# Side-chain replacements in an antibody against a probable dihydroxyacetone kinase regulator

The target is a probable dihydroxyacetone kinase regulator from Bacillota, or possibly one domain of it.

Target sequence: MEKERITTTMTKRALAASLKKLMNQKALDKISIREIVEDCGVNRKTFYYHFTNIYDLLNWMFEDEAIEPVRKYDYLTEYDEVVRFAINYVEENEHVVSSAINALGRDELKKFFYNNFIENMRKIVDDISKEMVIPEDYKDFLIDFYTDSFASLLTNWTHNKDKNDKEKYIEYISITLFEGIRPDLERTHEHFANK

Starting antibody Fv: VH: QVQLVESGGGVVQPGRSLRLSCAASGFEIDQKNMHWIRQSPGKGLEWVAIIFADDDYTYYADSVKGRFTISRDNSKNTLYLQMNSLRAEDTAVYYCAKSFQDLFQSRRGMDVWGQGTTVTVSS VL: DIQMTQSPSTLSTSVGDRVTITCRASQSTENYLAWYQQKPGKAPKLLIYKYNFLESGVPSRFSGSGSGTEFTLTISSLQPDDFATYYCQQGNPPLTFGQGTKLEIK

Numbering runs sequentially along each chain. All structures and binding outcomes here are computational estimates, and none has been measured.

The starting antibody sits on a mostly helical surface. Its CDR-H2 loop lies against target Arg44, Lys45 and Tyr48. In CDR-H3, heavy-chain Phe104 nestles among target Leu58, Phe62, Leu104 and Phe112, while heavy-chain Arg108 pairs with target Asp56. Light-chain Glu30 and Lys50 form salt bridges to target Lys12 and Glu63, respectively.

## Step 1: heavy-chain Tyr57Asn and Arg108Leu

Q: What follows from a small amide in CDR-H2 and a leucine in CDR-H3?

A: The variant is predicted to bind far more weakly, and cannot be placed reliably. Heavy-chain Tyr57 lies against target Arg44, Lys45 and Tyr48. Heavy-chain Arg108 bridges to target Asp56, touches Thr52 and hydrogen-bonds to the His50 backbone. Leucine can form neither polar link, a plausible cost.

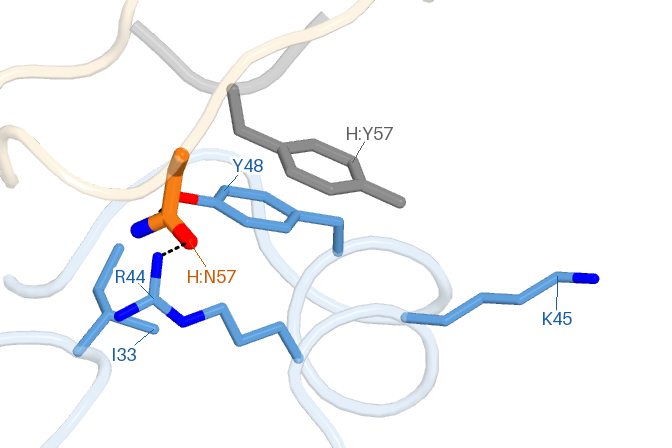
Heavy-chain Tyr57Asn near target Arg44, Lys45 and Tyr48, with the old side chain gray, the new one orange and target residues blue. These views use one predicted model apiece and draw its polar contacts as dashes; the text follows the consensus of the predictions, so the two can differ.

## Step 2: heavy-chain Phe52Trp, Gln101Leu and Arg108Leu

Q: How does a larger CDR-H2 ring fare with two CDR-H3 leucines?

A: The calculation strongly disfavors them and finds no dependable pose. Heavy-chain Phe52 rests on target Tyr48 and Thr52, where tryptophan may be too bulky. The leucines also remove the groups that bond to target Asn53 and Asp56.

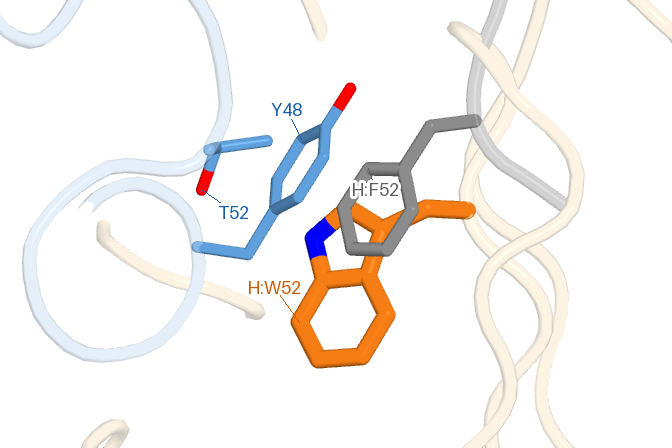
Heavy-chain Phe52Trp beside target Tyr48 and Thr52.

## Step 3: heavy-chain Asp55Glu and Arg108Met

Q: What do a longer CDR-H2 acid and a CDR-H3 methionine do?

A: They are predicted to destabilize the complex greatly, leaving its arrangement uncertain. Heavy-chain Asp55 forms a salt bridge with target Arg44 and a hydrogen bond with Tyr48. Glutamate keeps the charge but may overreach, while methionine offers length without arginine's charge.

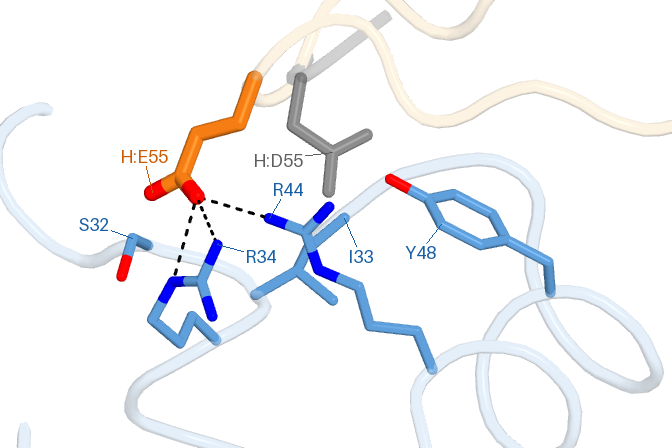
Heavy-chain Asp55Glu near target Arg44 and Tyr48.

## Step 4: heavy-chain Phe52Tyr and Gln101Phe

Q: What happens with a CDR-H2 tyrosine and a CDR-H3 phenylalanine?

A: Predicted binding is about unchanged, and the starting design stays. Heavy-chain Tyr52 still covers target Tyr48 and Thr52. Heavy-chain Phe101 finds no lasting partner, so glutamine's hydrogen bond to target Asn53 appears dispensable.

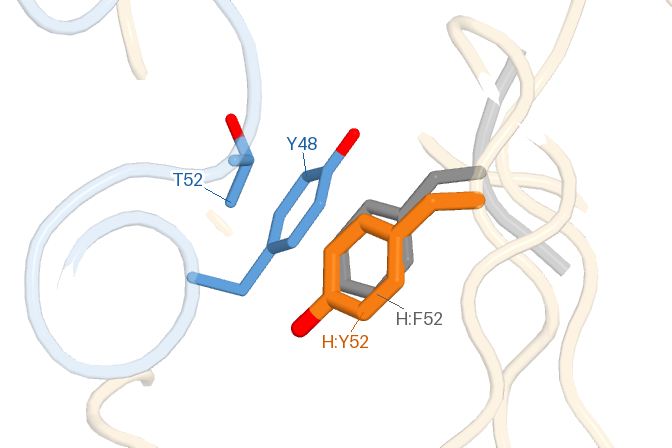
Heavy-chain Phe52Tyr beside target Tyr48 and Thr52.

## Step 5: heavy-chain Phe52Ile and Arg108Lys

Q: How do a branched side chain and a different base compare?

A: They are far inferior by the score. Heavy-chain Ile52 reaches target Tyr48 but misses Thr52. Heavy-chain Lys108 keeps the bond to the target His50 backbone but loses Asp56 and Thr52, perhaps because one amine cannot span what arginine's broad guanidinium does.

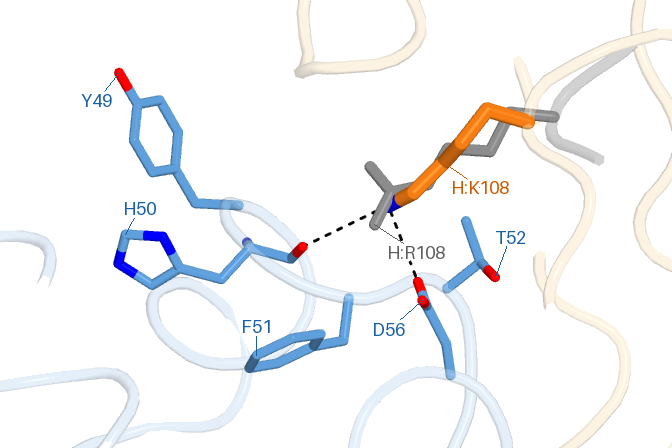
Heavy-chain Arg108Lys near target His50, Thr52 and Asp56.

## Step 6: heavy-chain Leu103Asn and Arg108Phe

Q: What if CDR-H3 trades leucine for an amide and arginine for a ring?

A: The design is predicted to bind worse. Heavy-chain Leu103 touches target Tyr55 and Leu104, whereas polar asparagine retains only the latter. Heavy-chain Phe108 rests on target Thr52 but cannot bond to His50 or Asp56. Either loss could contribute.

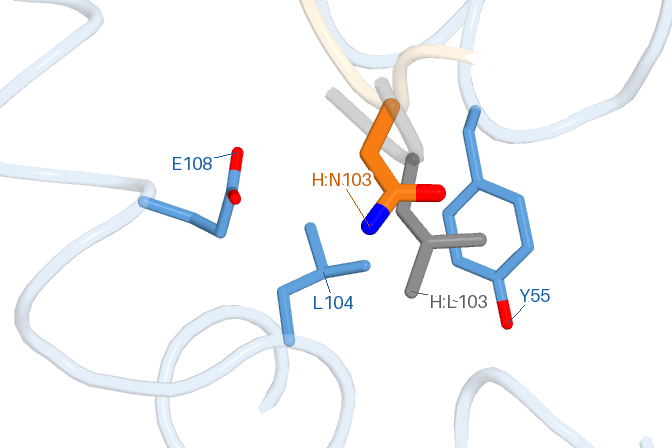
Heavy-chain Leu103Asn near target Tyr55, Leu104 and Glu108.

## Step 7: heavy-chain Asp55Tyr and Ser106Lys

Q: What comes of enlarging a residue in each of CDR-H2 and CDR-H3?

A: Much weaker binding is predicted, with no trustworthy placement. Tyrosine removes the charge facing target Arg44. Heavy-chain Ser106 sits against target Asp56, where lysine has a suitable charge but may lack room.

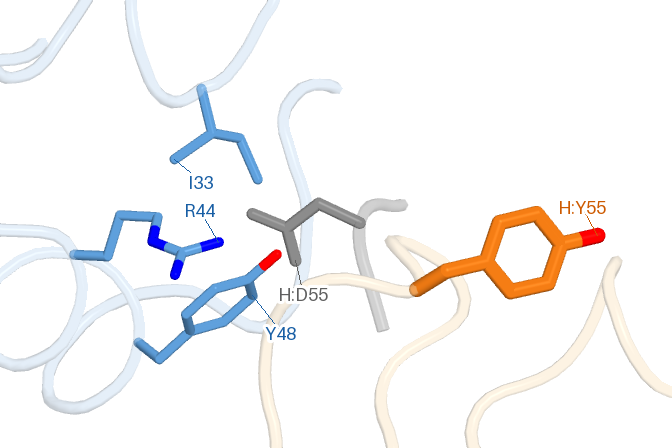
Heavy-chain Asp55Tyr, laid onto the earlier design's pose, near target Ile33, Arg44 and Tyr48.

## Step 8: heavy-chain Asp55Arg, Leu103Ile and Phe104Arg

Q: How do two arginines and a leucine isomer fare?

A: The set is heavily disfavored by the calculation, and its position is unresolved. Heavy-chain Arg55 would face target Arg44 with like charge. Heavy-chain Arg104 would bring charge into the largely nonpolar pocket around target Leu58 and Phe112. Isoleucine's share is unknown.

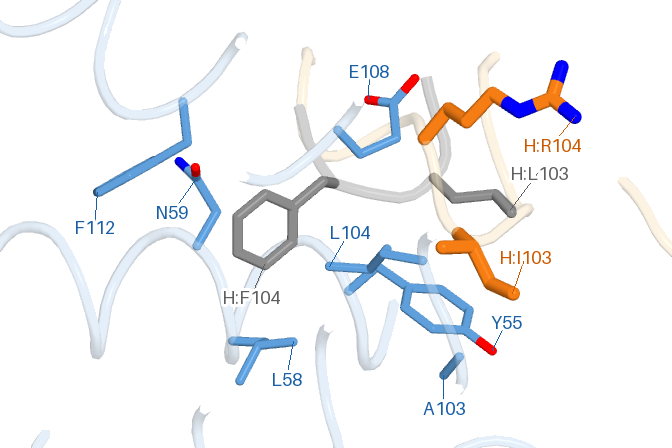
Heavy-chain Phe104Arg and Leu103Ile among target Tyr55, Leu58, Leu104, Glu108 and Phe112.

## Step 9: heavy-chain Asn33His and Asp55Glu

Q: What does a CDR-H1 histidine do alongside the longer CDR-H2 acid?

A: The pair is predicted to bind far worse, without a convincing pose. Heavy-chain Asn33 hydrogen-bonds to the target Thr52 backbone, a geometry histidine may not match. Glutamate may again fit poorly against target Arg44.

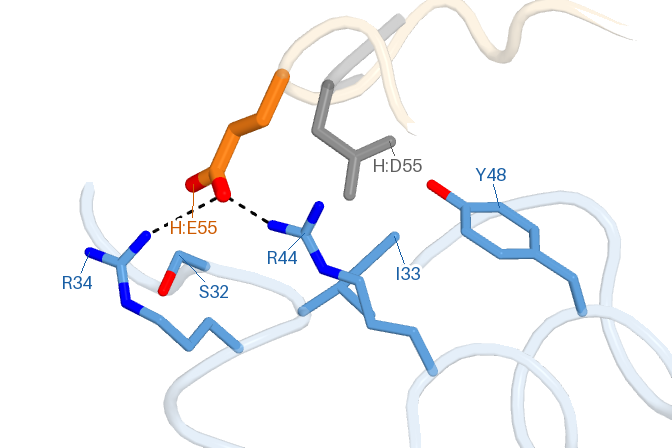
Heavy-chain Asp55Glu near target Ile33, Arg44 and Tyr48.

## Step 10: heavy-chain Tyr57Ile, Leu103Ile and Arg108Ser

Q: What results from an isoleucine in each of CDR-H2 and CDR-H3, plus a serine?

A: Severe destabilization is predicted, and no reliable arrangement emerges. The isoleucines remain nonpolar but reshape the surfaces meeting target Tyr48 and Tyr55. Short, neutral serine cannot replace the salt bridge to target Asp56.

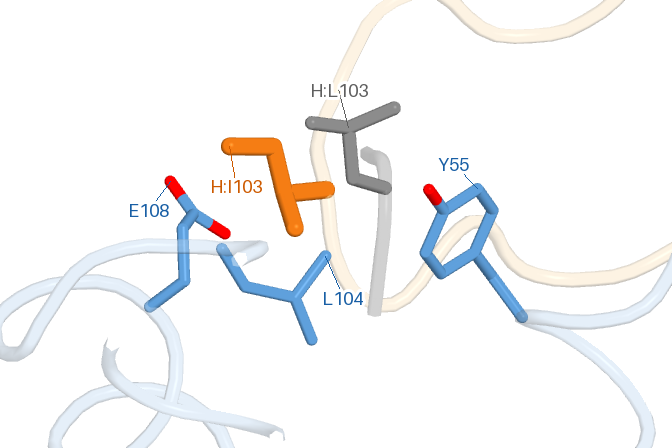
Heavy-chain Leu103Ile near target Tyr55, Leu104 and Glu108.

## Step 11: heavy-chain Asp102Ile and Arg108Lys

Q: What if CDR-H3 drops an acid and exchanges its base?

A: The variant is predicted to bind more weakly. Heavy-chain Asp102 lies near like-charged target Glu108, which isoleucine only grazes. Heavy-chain Lys108 holds target His50 and Thr52 but again misses Asp56, a loss that may outweigh any relief from repulsion.

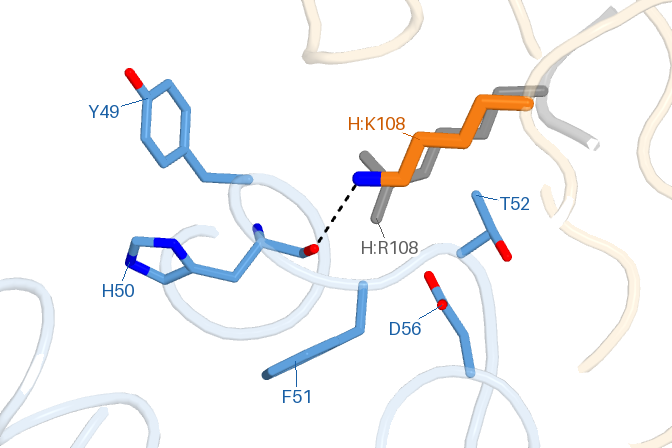
Heavy-chain Arg108Lys beside target His50, Thr52 and Asp56.

## Step 12: heavy-chain Phe52Leu and Asp102Thr

Q: How does a CDR-H2 leucine fare with a CDR-H3 threonine?

A: By the score, this design is far inferior. Heavy-chain Leu52 keeps target Tyr48 but loses Thr52, and heavy-chain Thr102 merely brushes target Tyr55 and Glu108. The antibody shifts, and heavy-chain Asp55 no longer packs against target Tyr48. A flat ring at heavy-chain position 52 may help seat the loop.

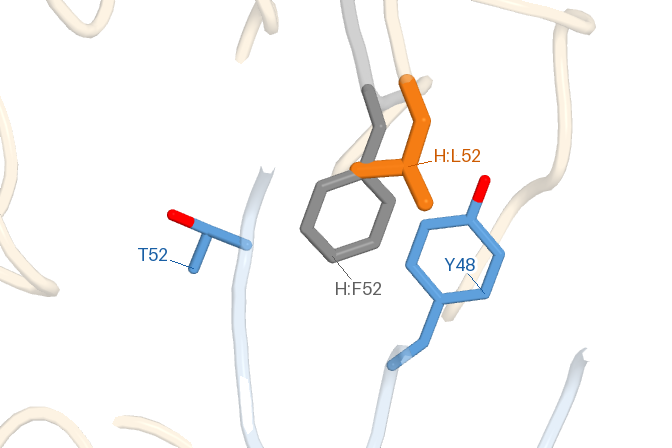
Heavy-chain Phe52Leu beside target Tyr48 and Thr52.

## Step 13: heavy-chain Tyr57Val and Phe104Leu, light-chain Asn31Arg

Q: What if two rings become aliphatic and CDR-L1 gains a base?

A: The design is predicted to bind more tightly and becomes the best design so far. Heavy-chain Leu104 keeps target Leu58 and Leu104, trades Phe62 and Phe112 for Asn59 and Leu109, and bonds through its backbone to Glu108. Heavy-chain Val57 gives up target Arg44, while nearby heavy-chain Tyr59 now engages target Lys45 and Tyr48.

Light-chain Arg31 meets target Arg71, where asparagine had no regular contact, though their like charges hardly explain a gain. The smaller side chains may let the loops settle more snugly, but no replacement is tested alone.

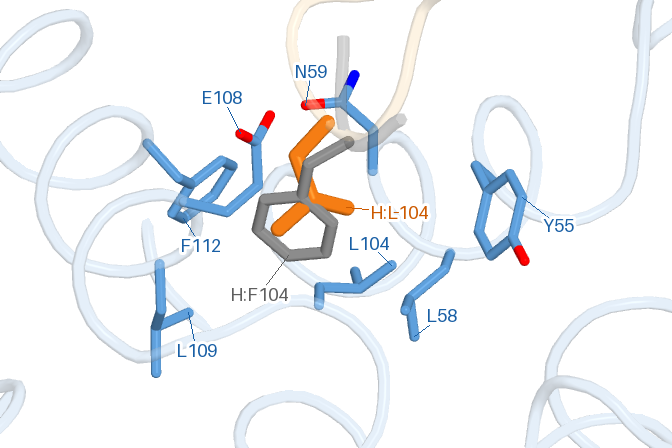
Heavy-chain Phe104Leu among target Leu58, Asn59, Leu104, Glu108, Leu109 and Phe112.

## Step 14: heavy-chain Phe52Tyr and Gln105Lys

Q: How does the CDR-H2 tyrosine combine with a CDR-H3 lysine?

A: The calculation strongly disfavors the pair relative to step 13. Heavy-chain Tyr52 keeps its packing and adds a hydrogen bond to the target Tyr48 backbone. Heavy-chain Gln105 bonds to target Glu108, but lysine instead approaches like-charged target Lys111. Since tyrosine is tolerated in step 4, repulsion seems the likelier cause.

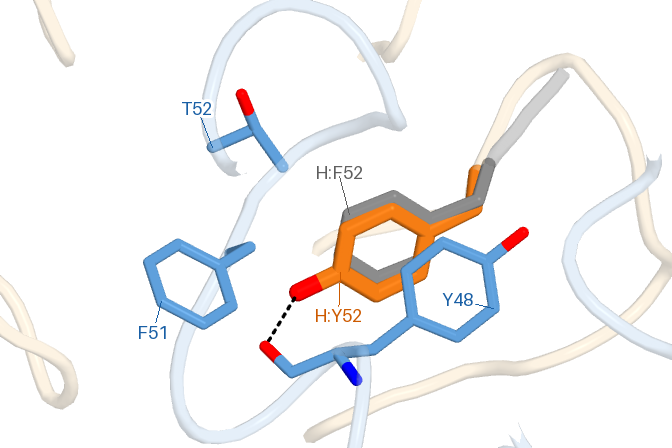
Heavy-chain Phe52Tyr near target Tyr48, Phe51 and Thr52.

## Step 15: heavy-chain Gln105Phe and light-chain Asn52Phe

Q: What happens when amides in CDR-H3 and CDR-L2 become phenylalanines?

A: They are predicted to stabilize the complex, and both carry forward. Heavy-chain Phe105 exchanges the hydrogen bond to target Glu108 for packing against Asn115. Light-chain Phe52 lies against target Glu119 instead of bonding to it. Light-chain Glu30 and Tyr32 gain hydrogen bonds to target Trp60 and Asn59, respectively. Broader surface coverage and these new bonds may repay the losses.

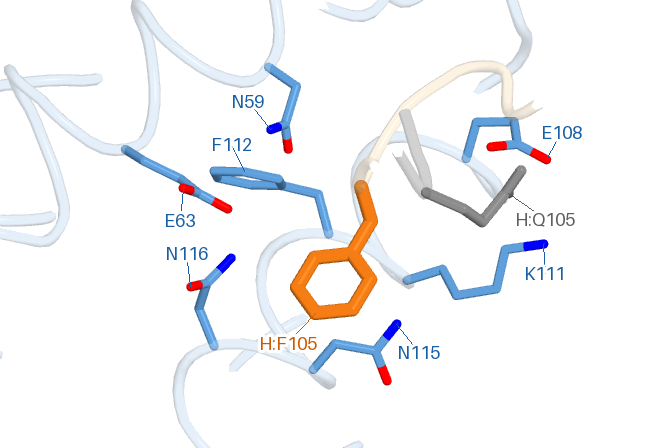
Heavy-chain Gln105Phe near target Glu108, Lys111, Phe112 and Asn115.

## Step 16: heavy-chain Tyr59Leu and light-chain Pro93Met

Q: How does a CDR-H2 leucine fare with a CDR-L3 methionine?

A: This design is superior by the score and becomes the best design so far. Heavy-chain Leu59 keeps target Tyr49 but relinquishes Tyr48 and Lys45, including a hydrogen bond. Light-chain Met93 packs against target Tyr49 as proline does, and adds a backbone hydrogen bond to it. Proline lacks a backbone NH, so supplying one may help.

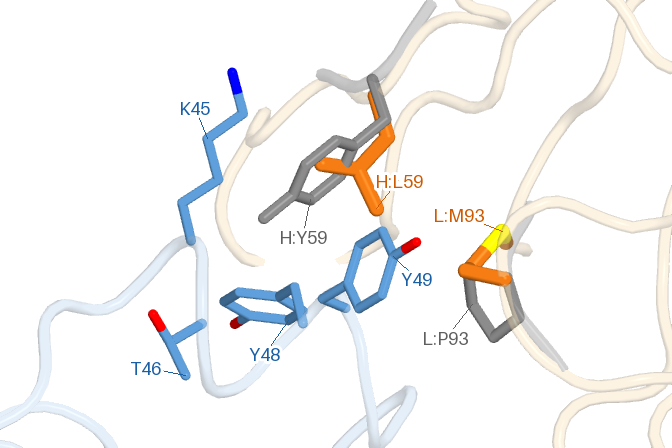
Heavy-chain Tyr59Leu and light-chain Pro93Met around target Lys45, Tyr48 and Tyr49.

## Step 17: heavy-chain Leu59Met, light-chain Tyr32Trp and Tyr51Gly

Q: What follows from a CDR-H2 methionine, a larger CDR-L1 ring and a CDR-L2 glycine?

A: The variant is predicted to bind worse than step 16 and is dropped. Heavy-chain Met59 regains target Lys45 and Tyr48. However, light-chain Trp32 loses tyrosine's hydrogen bond to target Asn59, and light-chain Gly51 loses both bonding and packing with target Glu119. Light-chain Glu30 also releases target Trp60. These losses probably outweigh the added contact.

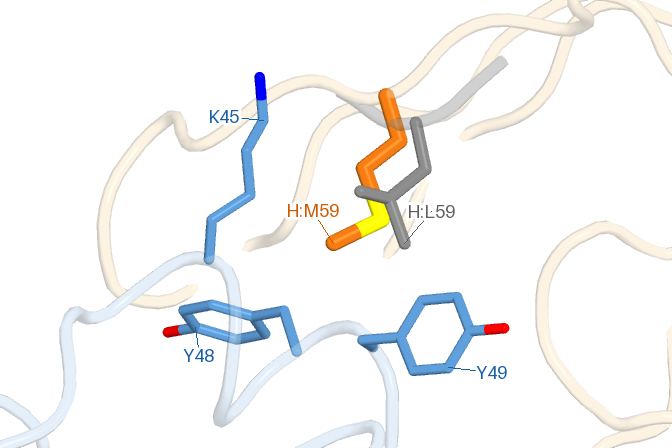
Heavy-chain Leu59Met near target Lys45, Tyr48 and Tyr49.

## The resulting design

The overall best is the step 16 design, predicted to bind far better than the start, with a confidently modelled interface. It carries heavy-chain Tyr57Val, Tyr59Leu, Phe104Leu and Gln105Phe, and light-chain Asn31Arg, Asn52Phe and Pro93Met. In this model, heavy-chain Leu104 also reaches target Phe62 and Phe112, and light-chain Arg31 forms a salt bridge with target Glu68.

Final sequence: VH: QVQLVESGGGVVQPGRSLRLSCAASGFEIDQKNMHWIRQSPGKGLEWVAIIFADDDVTLYADSVKGRFTISRDNSKNTLYLQMNSLRAEDTAVYYCAKSFQDLLFSRRGMDVWGQGTTVTVSS VL: DIQMTQSPSTLSTSVGDRVTITCRASQSTERYLAWYQQKPGKAPKLLIYKYFFLESGVPSRFSGSGSGTEFTLTISSLQPDDFATYYCQQGNMPLTFGQGTKLEIK

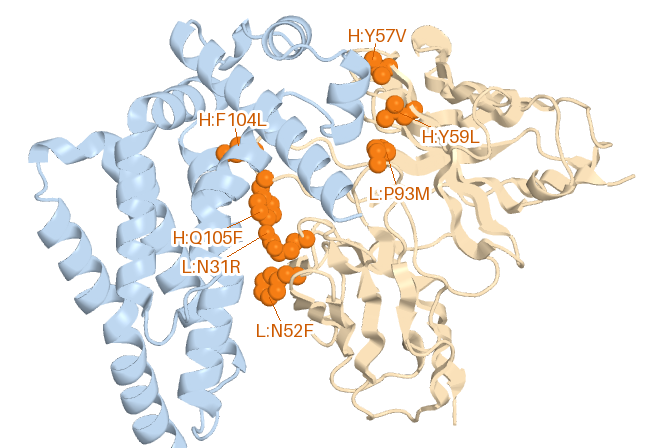
The whole final complex, with the target pale blue, the antibody pale orange and side chains that differ from the start as orange spheres.

## What this target wants

The predictions favor keeping heavy-chain Asp55 against target Arg44 and heavy-chain Arg108 against target Asp56 and the His50 backbone. Every variant replacing either fares worse, even with charge preserved, although each carries other replacements too.

For packing, they favor a six-membered aromatic ring at heavy-chain position 52, leucines at heavy-chain 103 and 104 for the patch around target Leu104, and phenylalanine at heavy-chain 105. Aliphatic residues at heavy-chain 57 and 59 and light-chain 93 suit target Tyr48 and Tyr49. Light-chain Glu30, Tyr32, Lys50 and Tyr51 supply polar links, with light-chain Phe52 and Phe53 covering the adjacent helix.

The calculations argue against positive charge at heavy-chain 55, 104 or 105, against losing the ring at heavy-chain 52, and against giving up the light-chain tyrosines' hydrogen bonds.